Student: What surface of the target does this binder cover?

Tutor: A mostly helical face of the flagellar protein FliT, from an unclassified Gilvimarinus, where hydrophobic side chains lie among charged and polar ones. The structures and the effects on binding that we discuss are all computed, not measured.

Student: The target sequence, possibly just one domain of the protein, is: MQEFDWRGIIEQTKEFNKRLRDNAEKGEWDRFGELSLQRDQVLHQLDCPALQTLDESESMALSAEIAALQRQNQTIQAISQRYLADIRQEHQQNRTNNRAINAYHRS

The starting minibinder, 77 residues long, is: MDRLKLLIYLLIFPNKIIYEVLKMIDTGLSVEEILDIIIEEHKDDTASLSPEDKEILYAQWYDIISRMLGEEEEEEE

Co-folded model of the target and the binder:
């Protein structure tokens, strides 16, 4: 009858992760958030009663694919950390500049 | 089997947490305060996990939040 297509779900997730990484690299975080919601909907399909029907071989295969996807997540996380560090440096620079400018204008 | 469910959740949440932390980074909230907000926001989504599995998941979230906020401490230079 209907089969649990976890492999198809994994392949869709890989495609989402490529697009997520691209948007993270470009700093397009609004699009990143939108894509993340779409990917989450796909991944949540794995959380279903059919998950309990996987035999040991399929469970091990799915676990291996999840581990590979986790490595993609780690790459994306590293990009976000770098982006955030750059933004903090920019904000700190702007605050310093604004205080100096305001001191000249307001005093 | 429960472990597969936990692994799936550990896979799902990192990008969500990243995006949500980015939206809160300038609020001055602590790591723990951000974690509490995120836990509450996803309470229904995680309700099916055992308390033990929730602790593992929340530890992942804490690590992500800490690393993103910990860049502030390393920014001192």

Each design alters the incumbent, the best binder so far. I begin with a claim: the binder's Asp26→Gly variant and the starting design bind about equally. True or false?

Tutor: True, as predicted. Asp26 sits in a loop and only grazes the target's His91, while glycine makes no lasting contact. There seems to be little to lose, and the starting design stays.

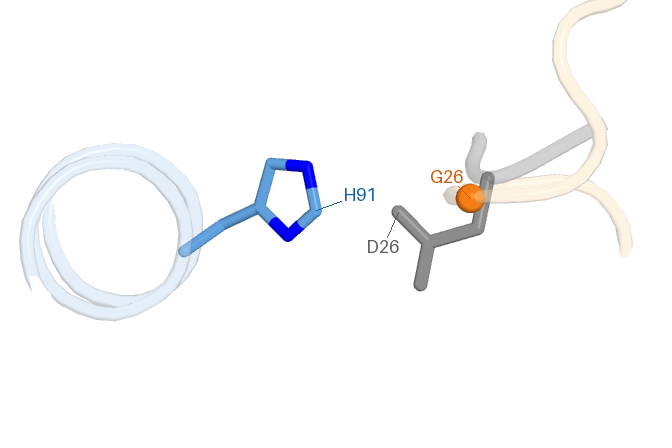
Asp26→Gly near the target's His91, with the old side chain gray, the new one orange and target residues blue, as in all the close-ups. Only one of the repeated predictions is pictured each time, with dashes for its possible hydrogen bonds; some don't hold up in repeat predictions, and the text doesn't count them.

Student: Does Leu4→Phe weaken the binder's hold?

Tutor: No, the predicted hold becomes firmer. On the binder's first helix, Leu4 rests against the target's Leu51 and Leu62. Phenylalanine keeps both and also reaches Ile66, so the larger ring probably fills this hydrophobic patch more fully. This design becomes the incumbent.

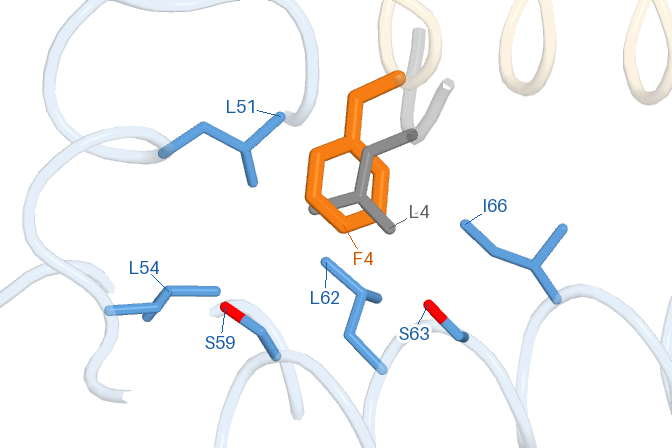
Leu4→Phe among the target's Leu51, Leu62 and Ile66.

Student: Would Asn15→Asp be preferred over the incumbent?

Tutor: No, the incumbent is predicted to bind far better. Asn15, on the first helix, lies against the target's Phe32. Aspartate keeps that contact and adds a salt bridge to the target's Arg39, while the binder's Ile64 loses the target's Gln77. Burying a charge beside an aromatic ring may cost more than the bridge repays.

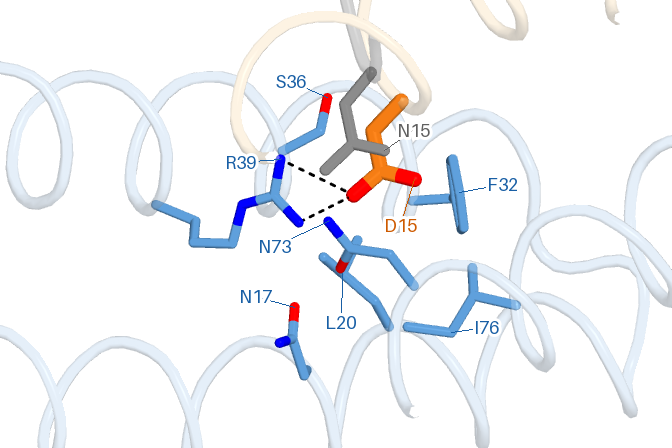
Asn15→Asp with the target's Phe32 and Arg39.

Student: I claim Leu22→Gln binds about as well as the incumbent.

Tutor: False; its predicted binding is far worse. Leu22, further along the first helix, nestles against the target's Trp29, Tyr83 and Leu84. Glutamine merely brushes Leu84 and Arg88, and the binder's Ile25 loses Leu84 too. A polar amide appears ill suited to this greasy patch.

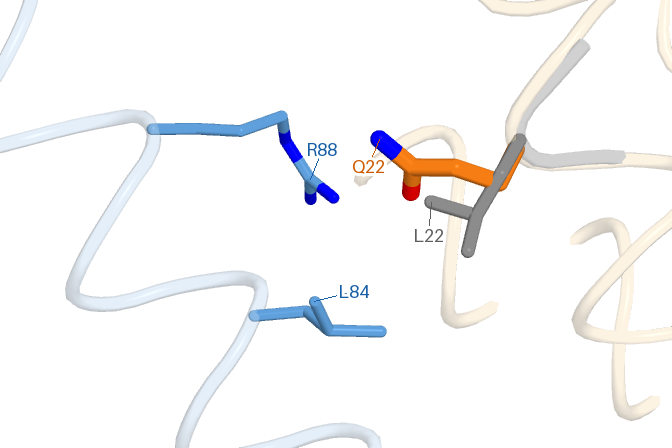
Leu22→Gln near the target's Leu84 and Arg88, with the old binder laid onto the new pose.

Student: Does Glu71→Asp loosen the hold?

Tutor: No, the modelled hold is unaffected. This position is in the binder's acidic tail, where neither side chain keeps steady contact with the target. The incumbent stays.

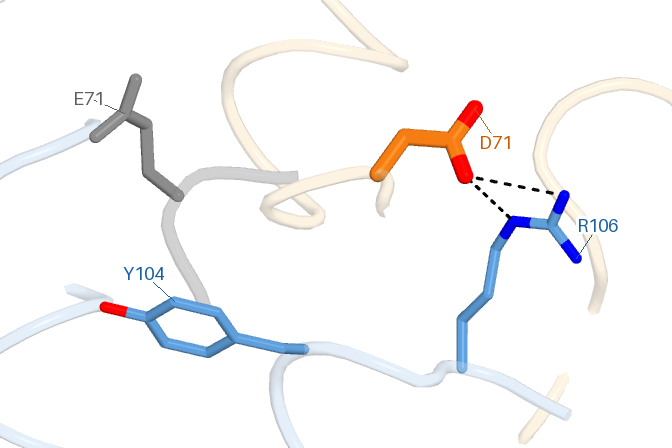
Glu71→Asp with the target's Tyr104 and Arg106, the old binder laid onto the new pose.

Student: Is Tyr9→Phe preferable to the incumbent?

Tutor: No; neither is expected to bind better. Tyr9, on the first helix, hydrogen-bonds to the target's Asp47 in the starting design but only skims it in the incumbent, as phenylalanine does. The hydroxyl seems dispensable, though the change is not kept.

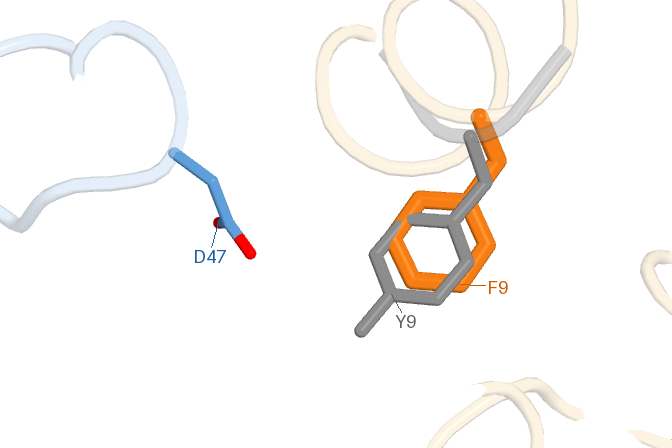
Tyr9→Phe beside the target's Asp47.

Student: Ile8→Tyr + Ile18→Asp matches the incumbent. True or false?

Tutor: False; it is predicted to be far worse. Both positions are on the first helix: Ile8 touches the target's Leu46 and Asp47, and Ile18 its Trp29, Phe32, Ile76 and Gln77. The variant has no reliable modelled pose, so its contacts are unknown. Tyrosine might crowd its site, or aspartate might put charge among hydrophobic groups, but we cannot assign the blame.

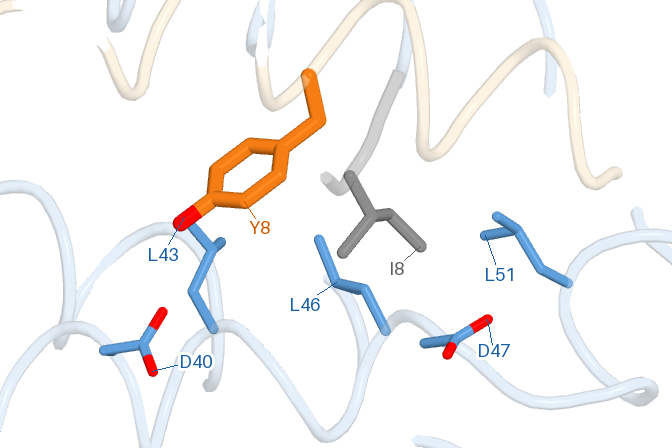
Ile8→Tyr with the target's Leu43, Leu46 and Asp47.

Student: Does Glu72→Asp reduce the hold?

Tutor: No, it is computed to be about the same. In the starting design, this tail glutamate forms a salt bridge with the target's Arg88. In the incumbent it has no stable contact, nor does aspartate, so shortening it probably forfeits little.

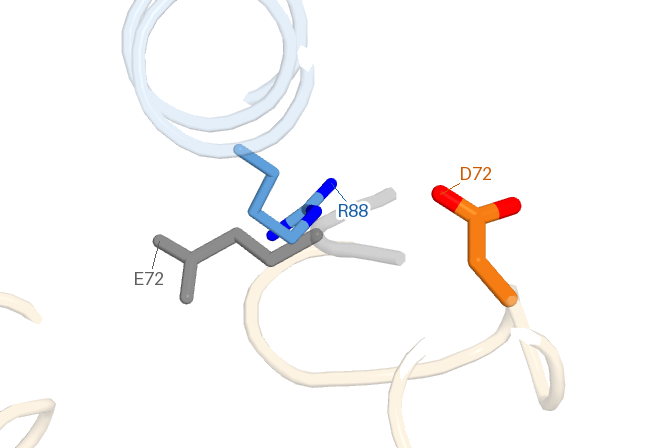
Glu72→Asp with the target's Arg88, the old binder laid onto the new pose.

Student: Would you choose Asn15→Gln + Asp26→Gly over the incumbent?

Tutor: No; the predictions put them level. Gln15 retains the target's Phe32, reaches Arg39 and Ile76, and hydrogen-bonds to Asn73, while position 26 stays out of contact. The extra contacts bring no clear gain, so the incumbent stands. Still, tolerating a neutral amide at 15 fits the idea that aspartate's charge is the problem there.

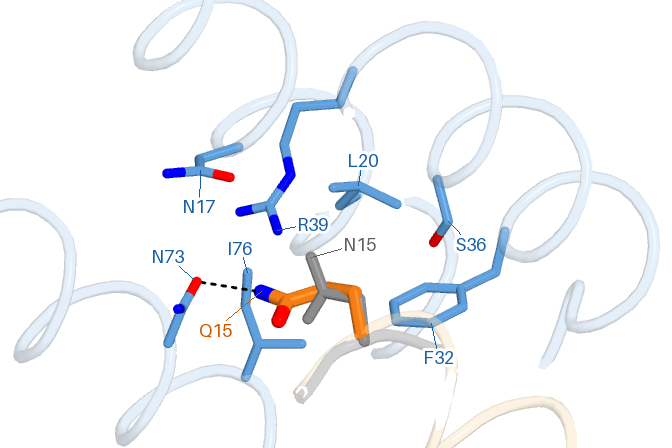
Asn15→Gln with the target's Phe32, Arg39, Asn73 and Ile76.

Student: My next claim is that Asp26→Tyr and the incumbent bind about equally.

Tutor: True, by prediction. Aspartate has no steady partner here, and tyrosine only brushes the target's Ile87. With glycine also making no difference, this loop position looks peripheral.

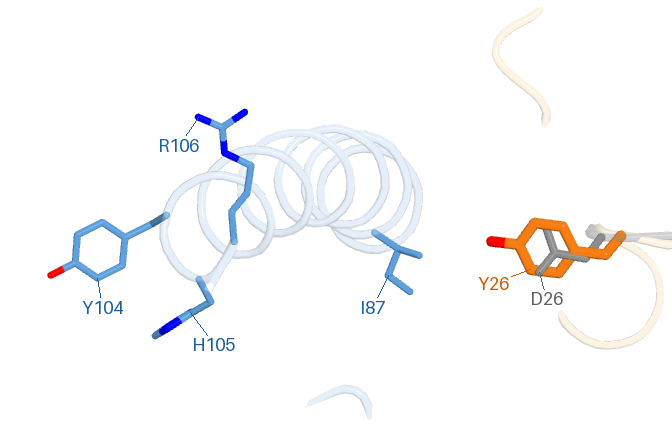
Asp26→Tyr near the target's Ile87.

Student: Does Asp2→Asn + Leu22→Ile weaken the hold?

Tutor: No, the predicted hold is firmer, and both changes enter the incumbent. Position 2, at the start of the first helix, has no steady target contact either way. Ile22 stays hydrophobic and keeps the target's Trp29, but gives up Tyr83 and Leu84. The contacts do not explain the gain, and neither change can take the credit alone.

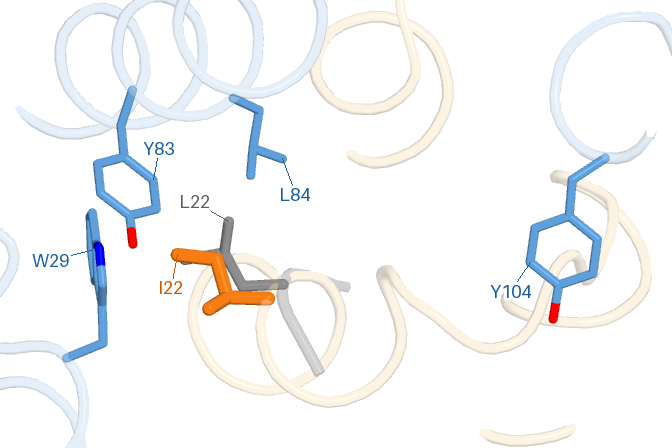
Leu22→Ile with the target's Trp29, Tyr83 and Leu84.

Student: Would Leu69→Met be favored over this incumbent?

Tutor: No; neither has a predicted edge. At the end of the binder's third helix, leucine and methionine both make only glancing contact with the target's Arg88, so leucine remains.

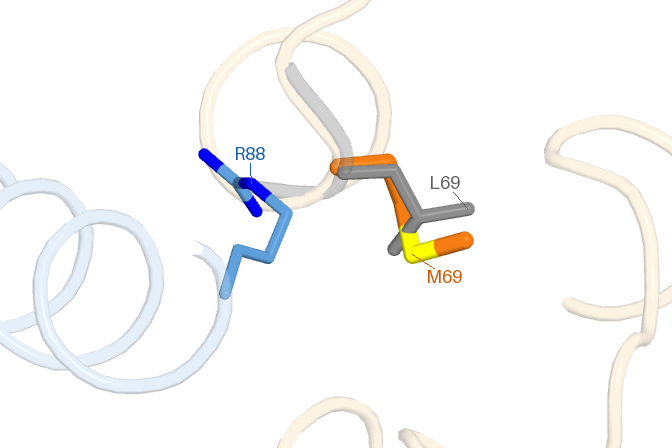
Leu69→Met near the target's Arg88.

Student: True or false: Arg3→Leu + Tyr19→Lys binds about as well as the incumbent?

Tutor: False; the modelled binding is worse. On the first helix, Leu3 cannot make the hydrogen bond that Arg3 gives the target's Ser59. Tyr19 covers the target's Trp29, Phe32 and Gly33; lysine loses Phe32 and forms a salt bridge with Asp30, which the binder's Lys23 gives up. Losing the ring or the hydrogen bond could each account for the decline.

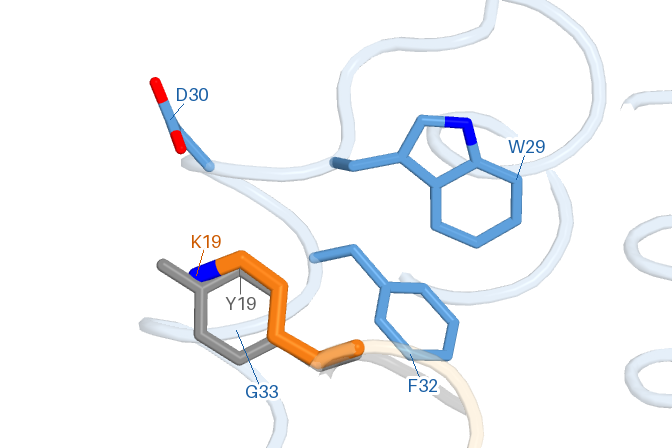
Tyr19→Lys with the target's Trp29, Asp30, Phe32 and Gly33.

Student: Does Met68→Glu reduce the hold?

Tutor: Yes, the predicted hold is reduced. Met68, on the third helix, lies against the target's Ser80 and Leu84, and its backbone hydrogen-bonds to Arg88. Glutamate keeps these, adding a hydrogen bond to Ser80 and contact with Gln81. However, the binder's Ile18 loses the target's Trp29, Phe32 and Ile76. The new polar contacts seem to come at the expense of hydrophobic packing nearby.

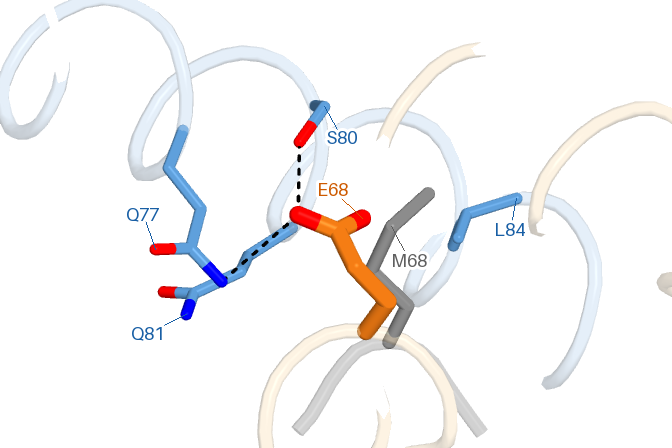
Met68→Glu with the target's Ser80, Gln81 and Leu84.

Student: Is Arg67→Lys the better choice for engaging the target?

Tutor: No; the two are expected to bind alike. Both long, positive side chains reach from the third helix to rest on the target's Gln81. Arginine is retained.

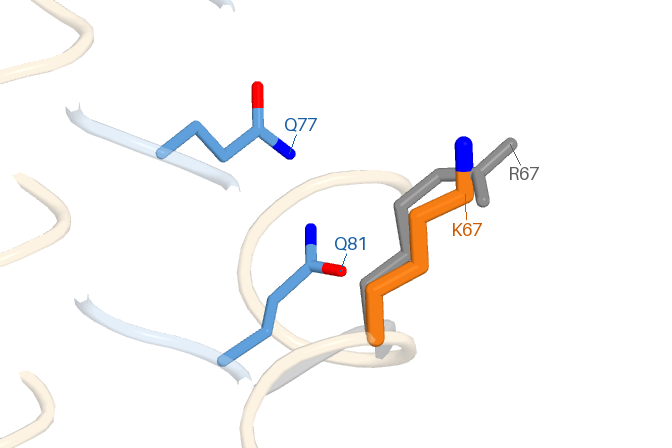
Arg67→Lys beside the target's Gln77 and Gln81.

Student: I claim Ile18→Met is on a par with the incumbent.

Tutor: False; it is computed to bind far worse. Ile18 spans the target's Trp29 and Phe32 on one side and Ile76, Gln77 and Ser80 on the other. Methionine keeps the second group but loses both aromatic rings. Being hydrophobic is apparently not enough, and isoleucine's branched shape may be what fits.

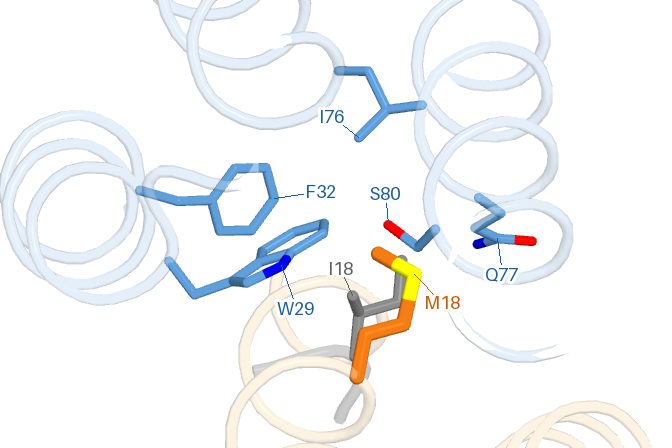
Ile18→Met with the target's Trp29, Phe32, Ile76, Gln77 and Ser80.

Student: Does Ile64→Glu + Arg67→Tyr loosen the hold?

Tutor: Yes, the predicted hold is greatly reduced. On the third helix, Glu64 still touches the target's Gln77, and Tyr67 keeps Gln81 while adding Gln77. Those contacts do little to explain the drop. Replacing a hydrophobic residue with an acid, and a positive one with a bulky ring, could each be costly, but the pair does not separate them.

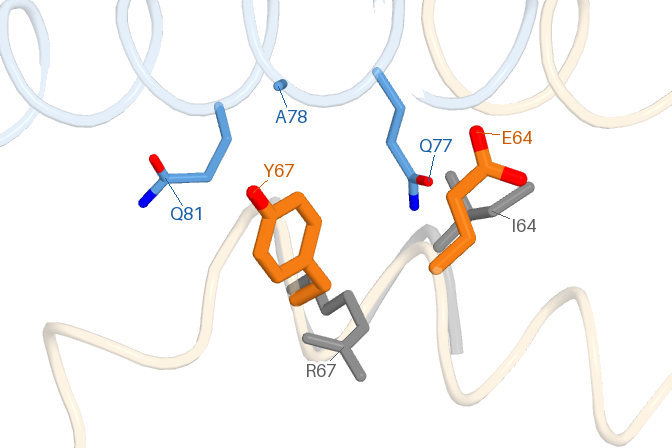
Ile64→Glu + Arg67→Tyr near the target's Gln77 and Gln81.

Student: Would Asp44→Glu be preferred over the incumbent?

Tutor: No; neither binds better in the predictions. This position on the binder's second helix has no steady target contact with either acid, and the incumbent stays.

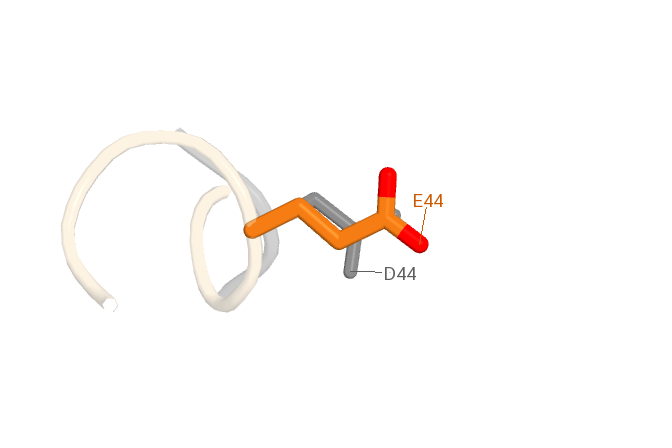
Asp44→Glu, with no target residue close enough to be drawn.

Student: Ile12→Arg and the incumbent bind about equally. True or false?

Tutor: False; the variant is predicted to bind better and becomes the incumbent. Ile12, on the first helix, lies against the target's Asp40, Leu43 and His44. Arginine keeps that packing and adds a salt bridge to Asp40, though the backbone hydrogen bond to Arg39 goes. The binder's Asn15 also gains the target's Leu20, and its Lys16 gains Ser36 and Leu37, while a few contacts elsewhere lapse. Arginine probably suits this mixed site because its stem can pack while its tip meets the acid.

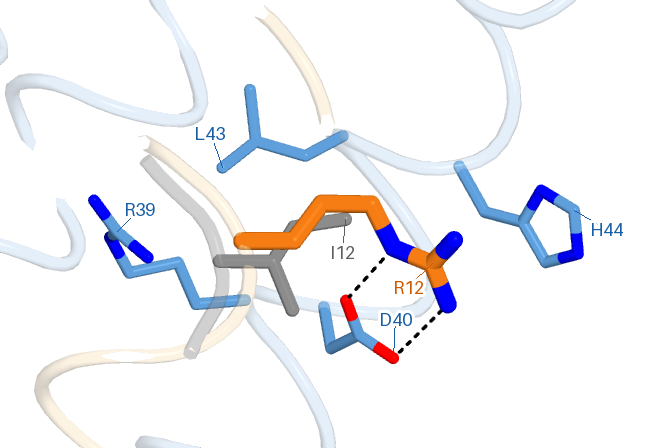
Ile12→Arg with the target's Arg39, Asp40, Leu43 and His44.

Student: Which design is best overall?

Tutor: That last one, which carries Asp2→Asn + Leu4→Phe + Ile12→Arg + Leu22→Ile. It is predicted to bind far better than the starting design, with a confidently modelled interface.

Its sequence is: MNRFKLLIYLLRFPNKIIYEVIKMIDTGLSVEEILDIIIEEHKDDTASLSPEDKEILYAQWYDIISRMLGEEEEEEE

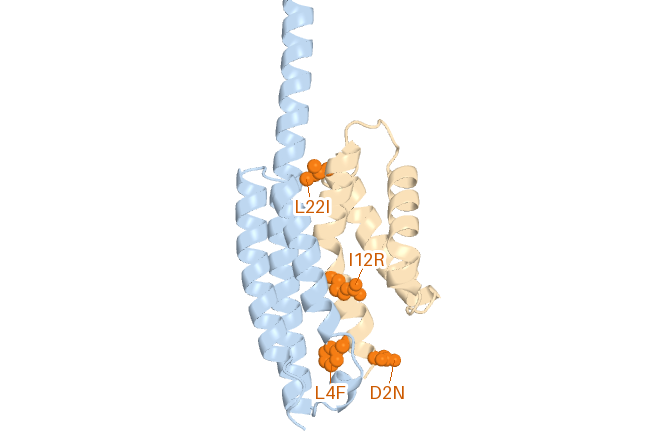
The whole final complex, with the target pale blue, the binder pale orange and the side chains that differ from the start as orange spheres.

Student: So what does this target want from a binder?

Tutor: The predictions favor a long first helix with well-fitted hydrophobic side chains. Near its start, they favor the binder's Phe4 against the target's Leu51, Leu62 and Ile66, with Leu7, Ile8 and Leu11 continuing that surface. Further along, the binder's Ile18, Tyr19 and Ile22 cover the target's Trp29 and Phe32, where a branched side chain appears important at 18 and a nonpolar one at 22. The binder's Ile25 and, from the third helix, Met68 meet the target's Leu84.

Positive residues pair with the target's acids: the binder's Arg12 and Lys16 with Asp40, and its Lys5 with Asp47. Position 15 takes a neutral amide, and 67 accepts arginine or lysine. The changes at binder positions 26, 44, 69, 71 and 72 make little predicted difference.

The predictions argue against an acid at 15 or 68, glutamine at 22 and methionine at 18. Changes at 3, 8, 19 and 64 fare poorly only as parts of pairs, so those warnings are less certain. Above all, avoid trading snug hydrophobic packing for a new salt bridge or hydrogen bond; the predictions favor adding the charge pair while keeping the packing.